# A three-helix minibinder against an Mrr-like protein

The binder covers a largely hydrophobic helical face of the target, along with a neighbouring region where a polar loop leads into another helix. The target is a restriction system protein Mrr-like N-terminal domain-containing protein, and the binder has 94 residues. Every structure and binding effect described here is predicted by computer, not measured.

Target sequence: MSHGGEVERYMKDPGLLVELCRKVIERLDTGSENGETAAMEAQLREIARTIDKLDKQGVPVPDALRAEKTRLAAALGVSAEATQMLNHLADELEELLKELKDRIGRTPEAAPTKKPRTKRSKSPKTDKAILRILIIEALRHLGGSAPKNDVLKYMEEKLLGKLLPGDLEWREATNDHAWQNNACWERNAMKNDGILKADSTRGIWELSEGHR

Starting binder: SDRELLVAFLLALLKILTEIFAERQHEYFARLFEEYKDNPEAIDDIQEEQFESSERYFRSIESFLRSMGISEEEIKRIMEELKDLFNEVLDRLQ

A model of the two together, with the target as the first chain:
Amino acid sequence: MSHGGEVERYMKDPGLLVELCRKVIERLDTGSENGETAAMEAQLREIARTIDKLDKQGVPVPDALRAEKTRLAAALGVSAEATQMLNHLADELEELLKELKDRIGRTPEAAPTKKPRTKRSKSPKTDKAILRILIIEALRHLGGSAPKNDVLKYMEEKLLGKLLPGDLEWREATNDHAWQNNACWERNAMKNDGILKADSTRGIWELSEGHR
Amino acid sequence: SDRELLVAFLLALLKILTEIFAERQHEYFARLFEEYKDNPEAIDDIQEEQFESSERYFRSIESFLRSMGISEEEIKRIMEELKDLFNEVLDRLQ
């Protein structure tokens, strides 16, 4: 009923707080797009079945079919590992919550623990608003629709000599330069904002009709 | 307030989850990038898969926050903070 009742309810019944954490854990575990994963598994099974049948008949397997099998296997491996990681983290969070429940039920909290912090300087990076403007300019120049690499190439030419040290850092985590990865995140935000089309073919970036 | 405390607790949990997700994703994809380093088309595909995996993760968190009754304005703020954290972790994984 009142907003003040939610926290008091959890403090009166710590089991509700544990249940909340279980629901968080379950949602993160099932957030793997159950329908998409099942569809990819079904596709992989059908492709593998088809390849096996062709091999048994002595028919050459098309290169494209082998490539698709490899792509699907890689995508499923990522999904399975992410799910296992989320399940492990869910178990750890459950343990933390049990400890928190005990502390809420026992004593007033001690003074906050201060840890020394190492302040880390970040190398400067191009503002995402600038990347957004350049994505729009690139797409307008390229006819409103273009492959990602063509958009990035155009942006790189426009940014020649203007890229900041942080933009130029090679990112092992994403196997590209930091500015390129930041441009991909900005493109994703622009899809959510309606500036770019949300339903483009994979690898194609497109301006929405009203922004051409 | 009690609602602010709940949101702060959820945010702390989600930050921990996001750091672990970033670290595990990097470990997995670093192997794939090394394995396929001589195949540019495979590298492009792997990069798309990695980005889509990240997008799925954040979409799941967004759905969870909605199911908890968090307002769209608060969800937007939380998601921006988590995505910033995610990118900061990736910057550290050199």
């Amino acid at each position: 009923m009142s907003h003040g009742g939610e926290v008091e309810r959890y403090m009166k019944d710590p089991g509700l707080l544990v249940e909340l954490c279980r629901k968080v854990i379950e949602r993160l575990d099932t957030g793997s797009e159950n329908g998409e994963t099942a569809a990819m598994e079904a596709q992989l099974r059908e492709i593998a079945r088809t390849i096996d049948k062709l091999d048994k008949q002595g028919v050459p397997v098309p290169d494209a079919l082998r490539a698709e099998k490899t792509r699907l296997a890689a995508a499923l491996g990522v999904s399975a590992e992410a799910t296992q990681m989320l399940n492990h983290l869910a178990d750890e969070l459950e343990e933390l919550l049990k400890e928190l429940k005990d502390r809420i039920g026992r004593t007033p909290e001690a003074a906050p623990t201060k840890k020394p912090r190492t302040k880390r300087s970040k190398s400067p990076k191009t503002d995402k608003a600038i990347l957004r403007i350049l994505i729009i300019e690139a797409l307008r120049h390229l006819g409103g629709s273009a492959p990602k690499n063509d958009v990035l190439k155009y942006m790189e030419e426009k940014l020649l000599g203007k890229l900041l040290p942080g933009d130029l850092e090679w990112r092992e985590a994403t196997n590209d330069h930091a500015w390129q990865n930041n441009a991909c995140w900005e493109r994703n935000a622009m899809k959510n904002d309606g500036i770019l089309k949300a339903d483009s073919t994979r690898g194609i970036w497109e301006l929405s009709e009203g922004h051409r | 307030s009690d609602r602010e405390l709940l949101v702060a607790f959820l945010l702390a949990l989600l930050k921990i989850l996001t750091e672990i997700f970033a670290e595990r994703q990097h470990e997995y994809f670093a192997r794939l990038f090394e394995e396929y380093k001589d195949n540019p088309e495979a590298i492009d595909d792997i990069q798309e898969e990695q980005f889509e995996s990240s997008e799925r993760y954040f979409r799941s968190i967004e759905s969870f926050l909605r199911s908890m009754g968090i307002s769209e304005e608060e969800i937007k703020r939380i998601m921006e903070e988590l995505k910033d954290l995610f990118n900061e972790v990736l910057d550290r994984l050199q």

Each design adds substitutions to the baseline, meaning the best binder so far, and is compared with it.

## The target's Trp185 and its surroundings

The substitution p.Lys83Ile is predicted to be strongly advantageous. Both side chains reach from binder helix 3 to target Trp185, but the compact, branched isoleucine probably suits the indole ring better than a flexible, charged lysine. The binder also repositions, and its Asn87 gains hydrogen bonds to target Arg171 and Asn181. Ile83 is carried into the new baseline.

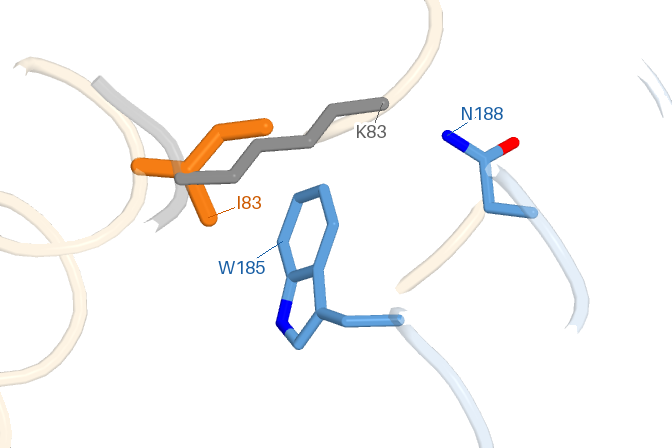
p.Lys83Ile beside target Trp185 and Asn188, with the old side chain gray, the new one orange and target residues blue. Each close-up shows one of several predicted models, with close polar atoms joined by dashes; the text goes by what most predictions agree on, which may be fewer bonds.

With p.Leu6Met/p.Asp44Leu, the design comes out behind in the prediction. In helix 1, Leu6 only grazes target Val7, while methionine rests against Tyr10. In helix 2, Asp44 hydrogen bonds to target Asn149, which leucine cannot do. The shifted binder picks up contacts with target Thr70, Ala73 and Met85, yet these bring no net benefit. Neither substitution can be blamed individually.

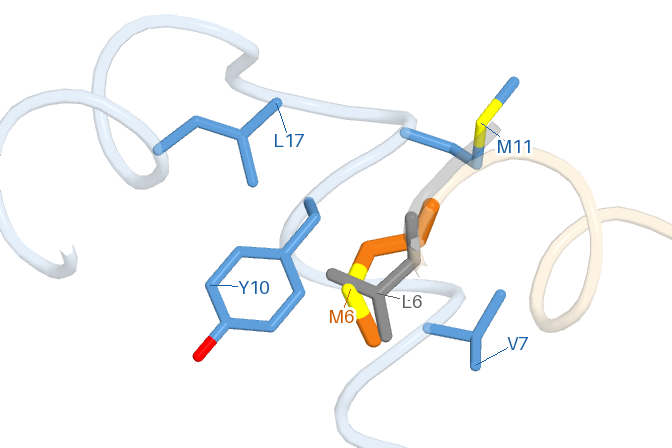
p.Leu6Met with target Val7, Tyr10, Met11 and Leu17.

Shortening the side chain with p.Ile83Val is predicted to be tolerated, with no clear gain. Valine keeps the contact with target Trp185 as the pose adjusts. It shares isoleucine's branch at the beta carbon, so that shape may matter more than the extra carbon. The baseline keeps Ile83.

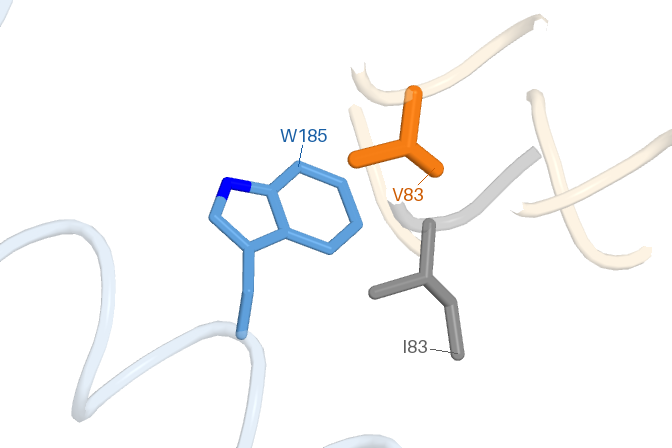
p.Ile83Val next to target Trp185.

The design carrying p.Asn87Glu scores far below the baseline. Asn87 hydrogen bonds to target Arg171 and Asn181, whereas the glutamate variant cannot be placed reliably on the target. An acid near arginine might look attractive, but glutamate is longer and lacks the amide's hydrogen bond donor, so it probably fits this network poorly.

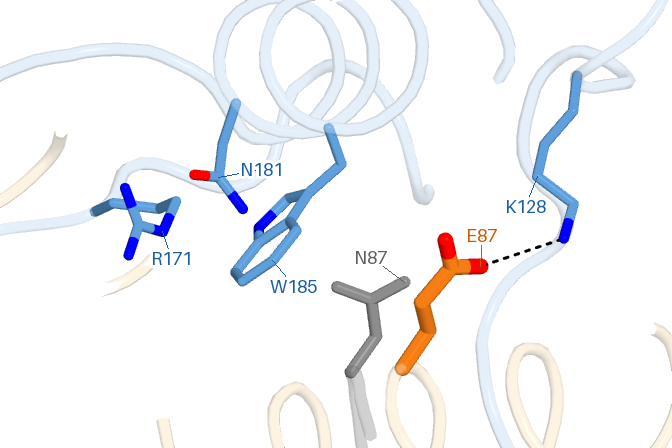
p.Asn87Glu among target Lys128, Arg171, Asn181 and Trp185.

In helix 2, p.Ser54Lys is predicted to be damaging. Serine and lysine both touch target Trp185, but the binder moves, and its Asn87 loses a backbone hydrogen bond to target Arg171 while gaining a bond to Trp185. A long, charged side chain may crowd a spot where serine fits easily.

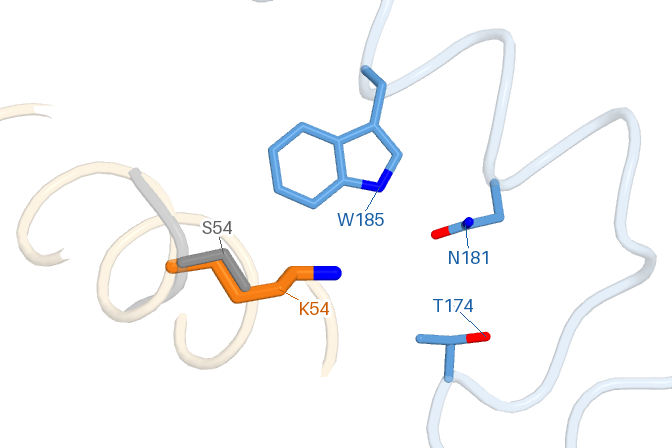
p.Ser54Lys near target Thr174, Asn181 and Trp185, with the old binder superimposed on the new pose.

The prediction puts p.Ile83Met far behind. Methionine still lies against target Trp185 in a shifted pose, so the contacts alone do not explain the drop. Across this position, however, isoleucine and valine outperform the long, unbranched lysine and methionine. That suggests a need for compact branching, beyond simple hydrophobicity.

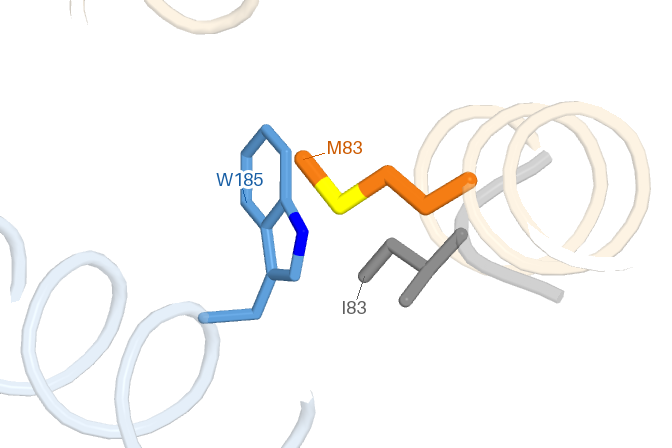
p.Ile83Met against target Trp185.

## Binder helix 1 and the approach to the target loop

For p.Ala12Ile, the predicted effect is neutral. Neither side chain makes lasting contact with the target, so although the pose shifts, the added hydrophobic bulk apparently has nothing to engage. The baseline retains alanine.

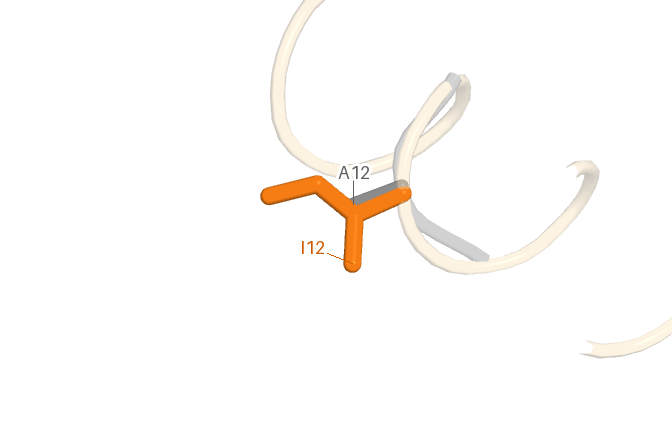
p.Ala12Ile, with the old binder overlaid on the new pose and no target residue close enough to show.

Combining p.Leu13Met/p.Gln47Leu is predicted to be severely damaging. In the baseline, Leu13 in helix 1 nestles against target Leu96, and Gln47 in helix 2 hydrogen bonds to the backbone of target Thr174 and Asn175. The variant yields no trustworthy arrangement of the complex. Leucine cannot replace the glutamine's bonds, which is a plausible cause, but the more flexible methionine could also contribute.

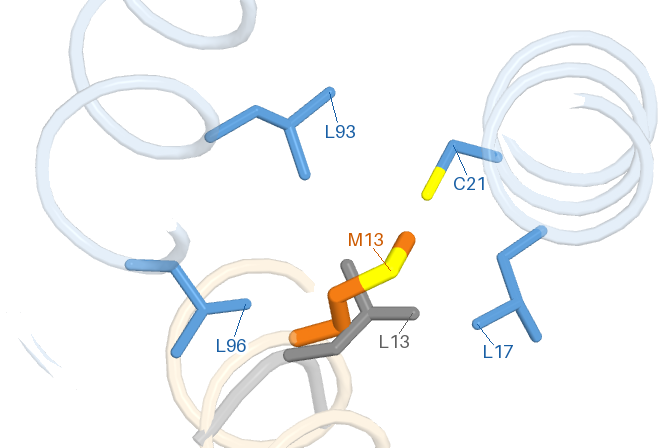
p.Leu13Met with target Leu17, Cys21, Leu93 and Leu96, the variant overlaid on the earlier pose.

## The polar face of binder helix 3

The pair p.Asn87Val/p.Leu90His scores far below the baseline. Asn87's hydrogen bonds to target Arg171 and Asn181 and Leu90's contact with Ala173 give way to valine and histidine both leaning on Trp185. In the altered pose, binder His26 and Phe33 lose contacts with the target loop, and Gln47 touches Thr174 without its former hydrogen bond there. A weakened hold on the loop probably explains the predicted loss, though either substitution could drive it.

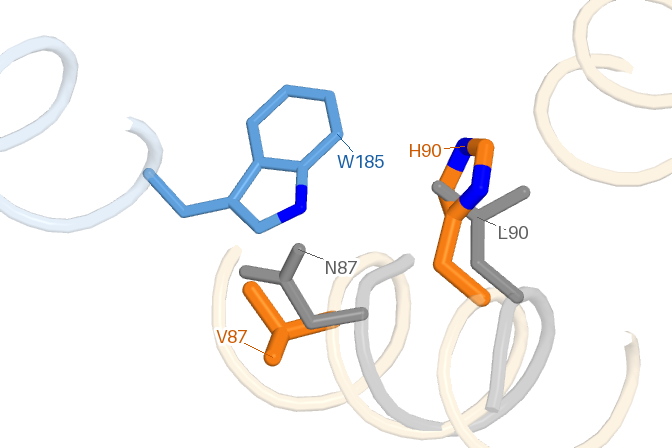
p.Asn87Val/p.Leu90His beside target Trp185, with the old binder superimposed on the new pose.

Likewise, p.Ser67Ala/p.Asn87Ala comes out far behind in the prediction, and its placement on the target is uncertain. Ser67 in helix 2 has no persistent target contact, while alanine at 87 removes the amide that serves target Arg171 and Asn181. Asn87 is the likelier cause, given the glutamate result, but a structural role for Ser67 is not excluded.

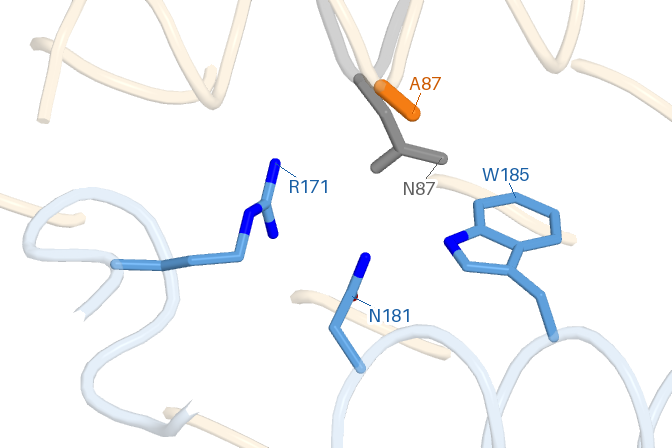
p.Asn87Ala near target Arg171, Asn181 and Trp185, the variant overlaid on the earlier pose.

Removing a charge with p.Asp84Gln is predicted to be tolerated. Asp84 forms a salt bridge with target Lys128, while glutamine finds no steady partner in the shifted pose. The bridge appears to add little, and with no improvement the baseline stands.

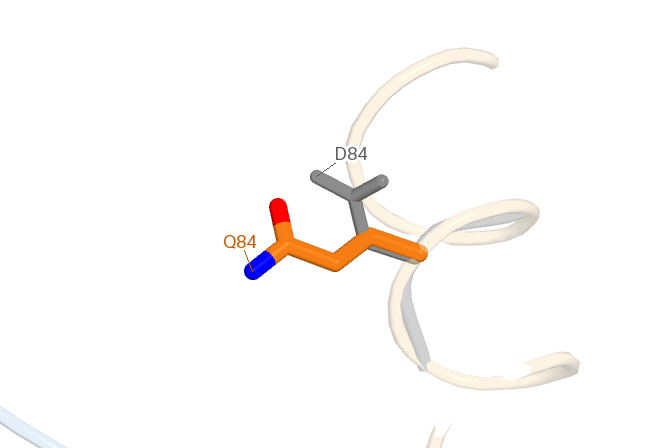
p.Asp84Gln, with the old binder overlaid on the new pose and no target residue within drawing range.

## The hydrophobic face and the interface edges

Back in helix 1, p.Phe9Met scores about level with the baseline. Phenylalanine touches target Leu17 and Leu100, and methionine keeps only Leu17. As the binder moves, its Ile20 and Phe21 meet target Met85, and its Arg24 forms a salt bridge with Glu81. These gains may offset the lost contact. Phe9 stays.

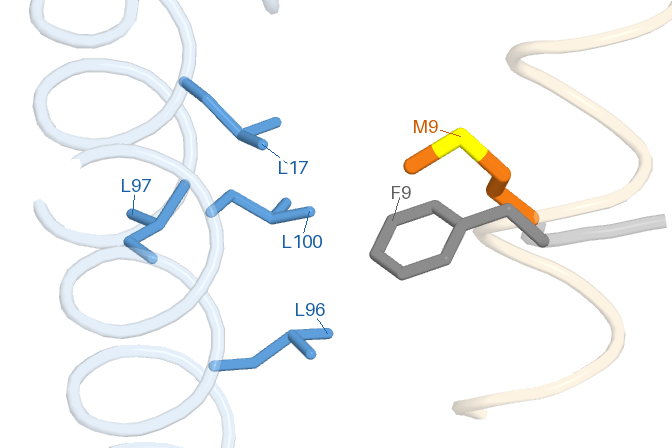
p.Phe9Met among target Leu17, Leu96, Leu97 and Leu100.

The prediction for p.Asp84Ser is essentially unchanged too. The pose shifts and the salt bridge to target Lys128 disappears, with serine making no stable contact in its place. Since two neutral side chains of different lengths serve about as well as aspartate, the charge seems dispensable. The substitution is not kept.

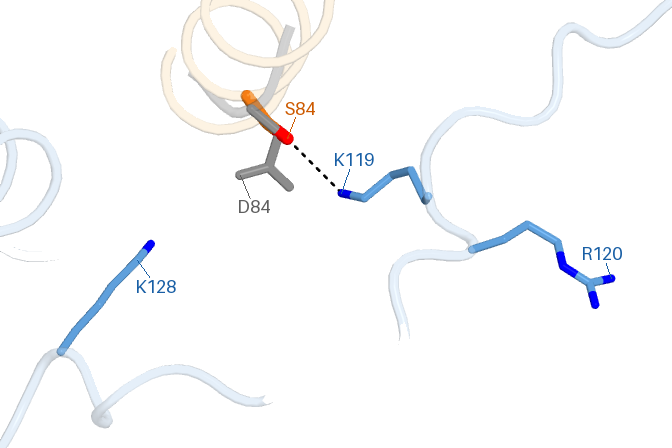
p.Asp84Ser with target Lys119, Arg120 and Lys128.

With p.His26Tyr/p.Asp44Ser, the design comes out ahead in the prediction. Tyrosine in helix 1 preserves histidine's contact with target Ala173 and adds a hydrogen bond to Glu172, plausibly through its longer reach and hydroxyl group. Serine gives up Asp44's bond to target Asn149. Binder Leu5, Leu10 and Ile20 also gain contacts with target Val7, Leu20 and Met85, respectively. The tyrosine is an appealing explanation, but it is not tested alone. Both substitutions enter the baseline.

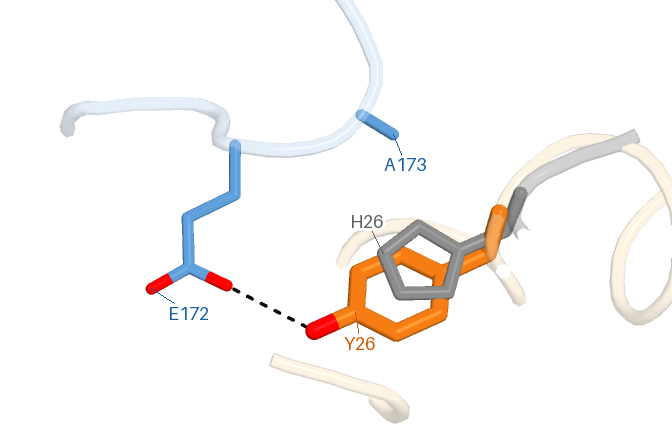
p.His26Tyr beside target Glu172 and Ala173, with the old binder superimposed on the new pose.

In helix 2, p.Glu62Asp is predicted to be tolerated. Glutamate only brushes target Asn192, and the shorter aspartate has no regular partner. The binder shifts and sheds contacts with target Val7 and Met85 at no evident cost. Glu62 remains in the baseline.

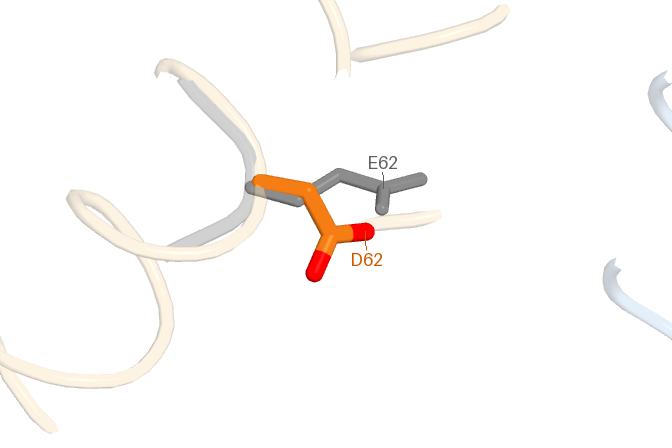
p.Glu62Asp, with the old binder overlaid on the new pose and no target residue near enough to draw.

The design with p.Asp2Asn/p.Glu81Ile scores on a par with the baseline. Asp2, at the start of helix 1, touches target Gly4 and Val7 but sits near the like charge of Glu8. Asparagine loses both the contacts and the likely repulsion. Binder position 81, in helix 3, stays clear of the target with either side chain. The pose changes, and binder Leu5, Leu6 and Leu10 lose contacts as well. The effects may cancel, and neither substitution is retained.

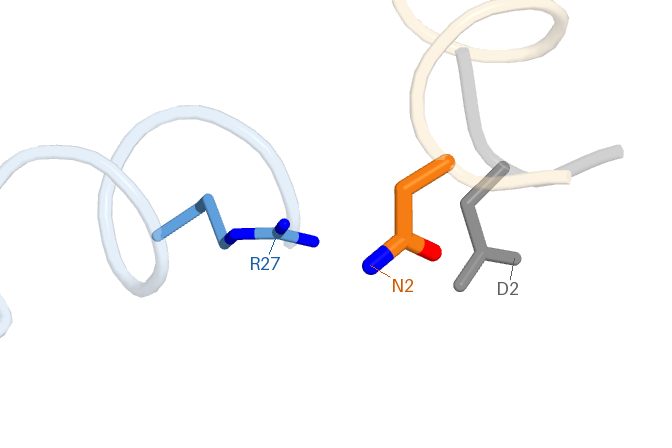
p.Asp2Asn with target Arg27, the old binder overlaid on the new pose.

## The whole interface

The best design overall carries p.His26Tyr/p.Asp44Ser/p.Lys83Ile. It scores far above the starting binder, and its interface is modelled with confidence.

Final binder: SDRELLVAFLLALLKILTEIFAERQYEYFARLFEEYKDNPEAISDIQEEQFESSERYFRSIESFLRSMGISEEEIKRIMEELIDLFNEVLDRLQ

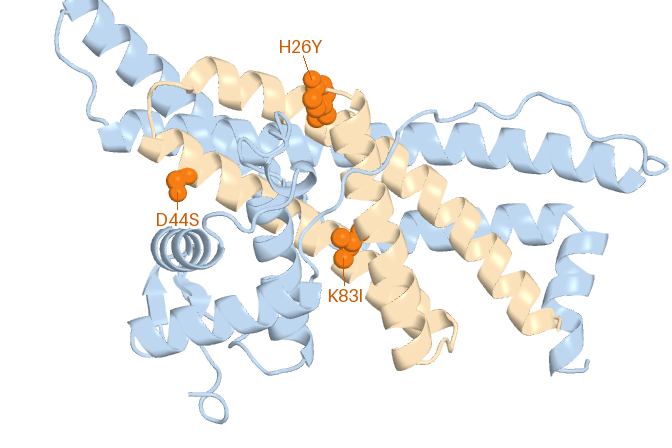
The final complex, with the target pale blue, the binder pale orange and the substituted side chains as orange spheres.

Around target Trp185, the predictions favor a compact, beta-branched hydrophobe at binder position 83 and the small serine at 54, alongside the untested Phe51, Phe58 and Phe86. They disfavor lysine or methionine at 83 and lysine at 54.

Along the target's Arg171 to Asn175 loop and nearby Asn181, they favor well-placed hydrogen bonding groups. Binder Asn87 is the clearest case, since every design replacing it falls far behind. Gln47, Leu90 and Tyr26 with Ser44 also look worth keeping, though that evidence comes from paired substitutions.

On the target's hydrophobic helical face, the modelled interface relies on nonpolar binder residues such as Leu13, Leu17 and Phe21, with either phenylalanine or methionine accepted at 9. Binder positions 12, 62 and 84, and 2 and 81 together, tolerate the changes tried without benefit. The predictions favor preserving the fit around Trp185 and the bonds to the loop, and avoiding hydrophobic replacements for the amides that make those bonds.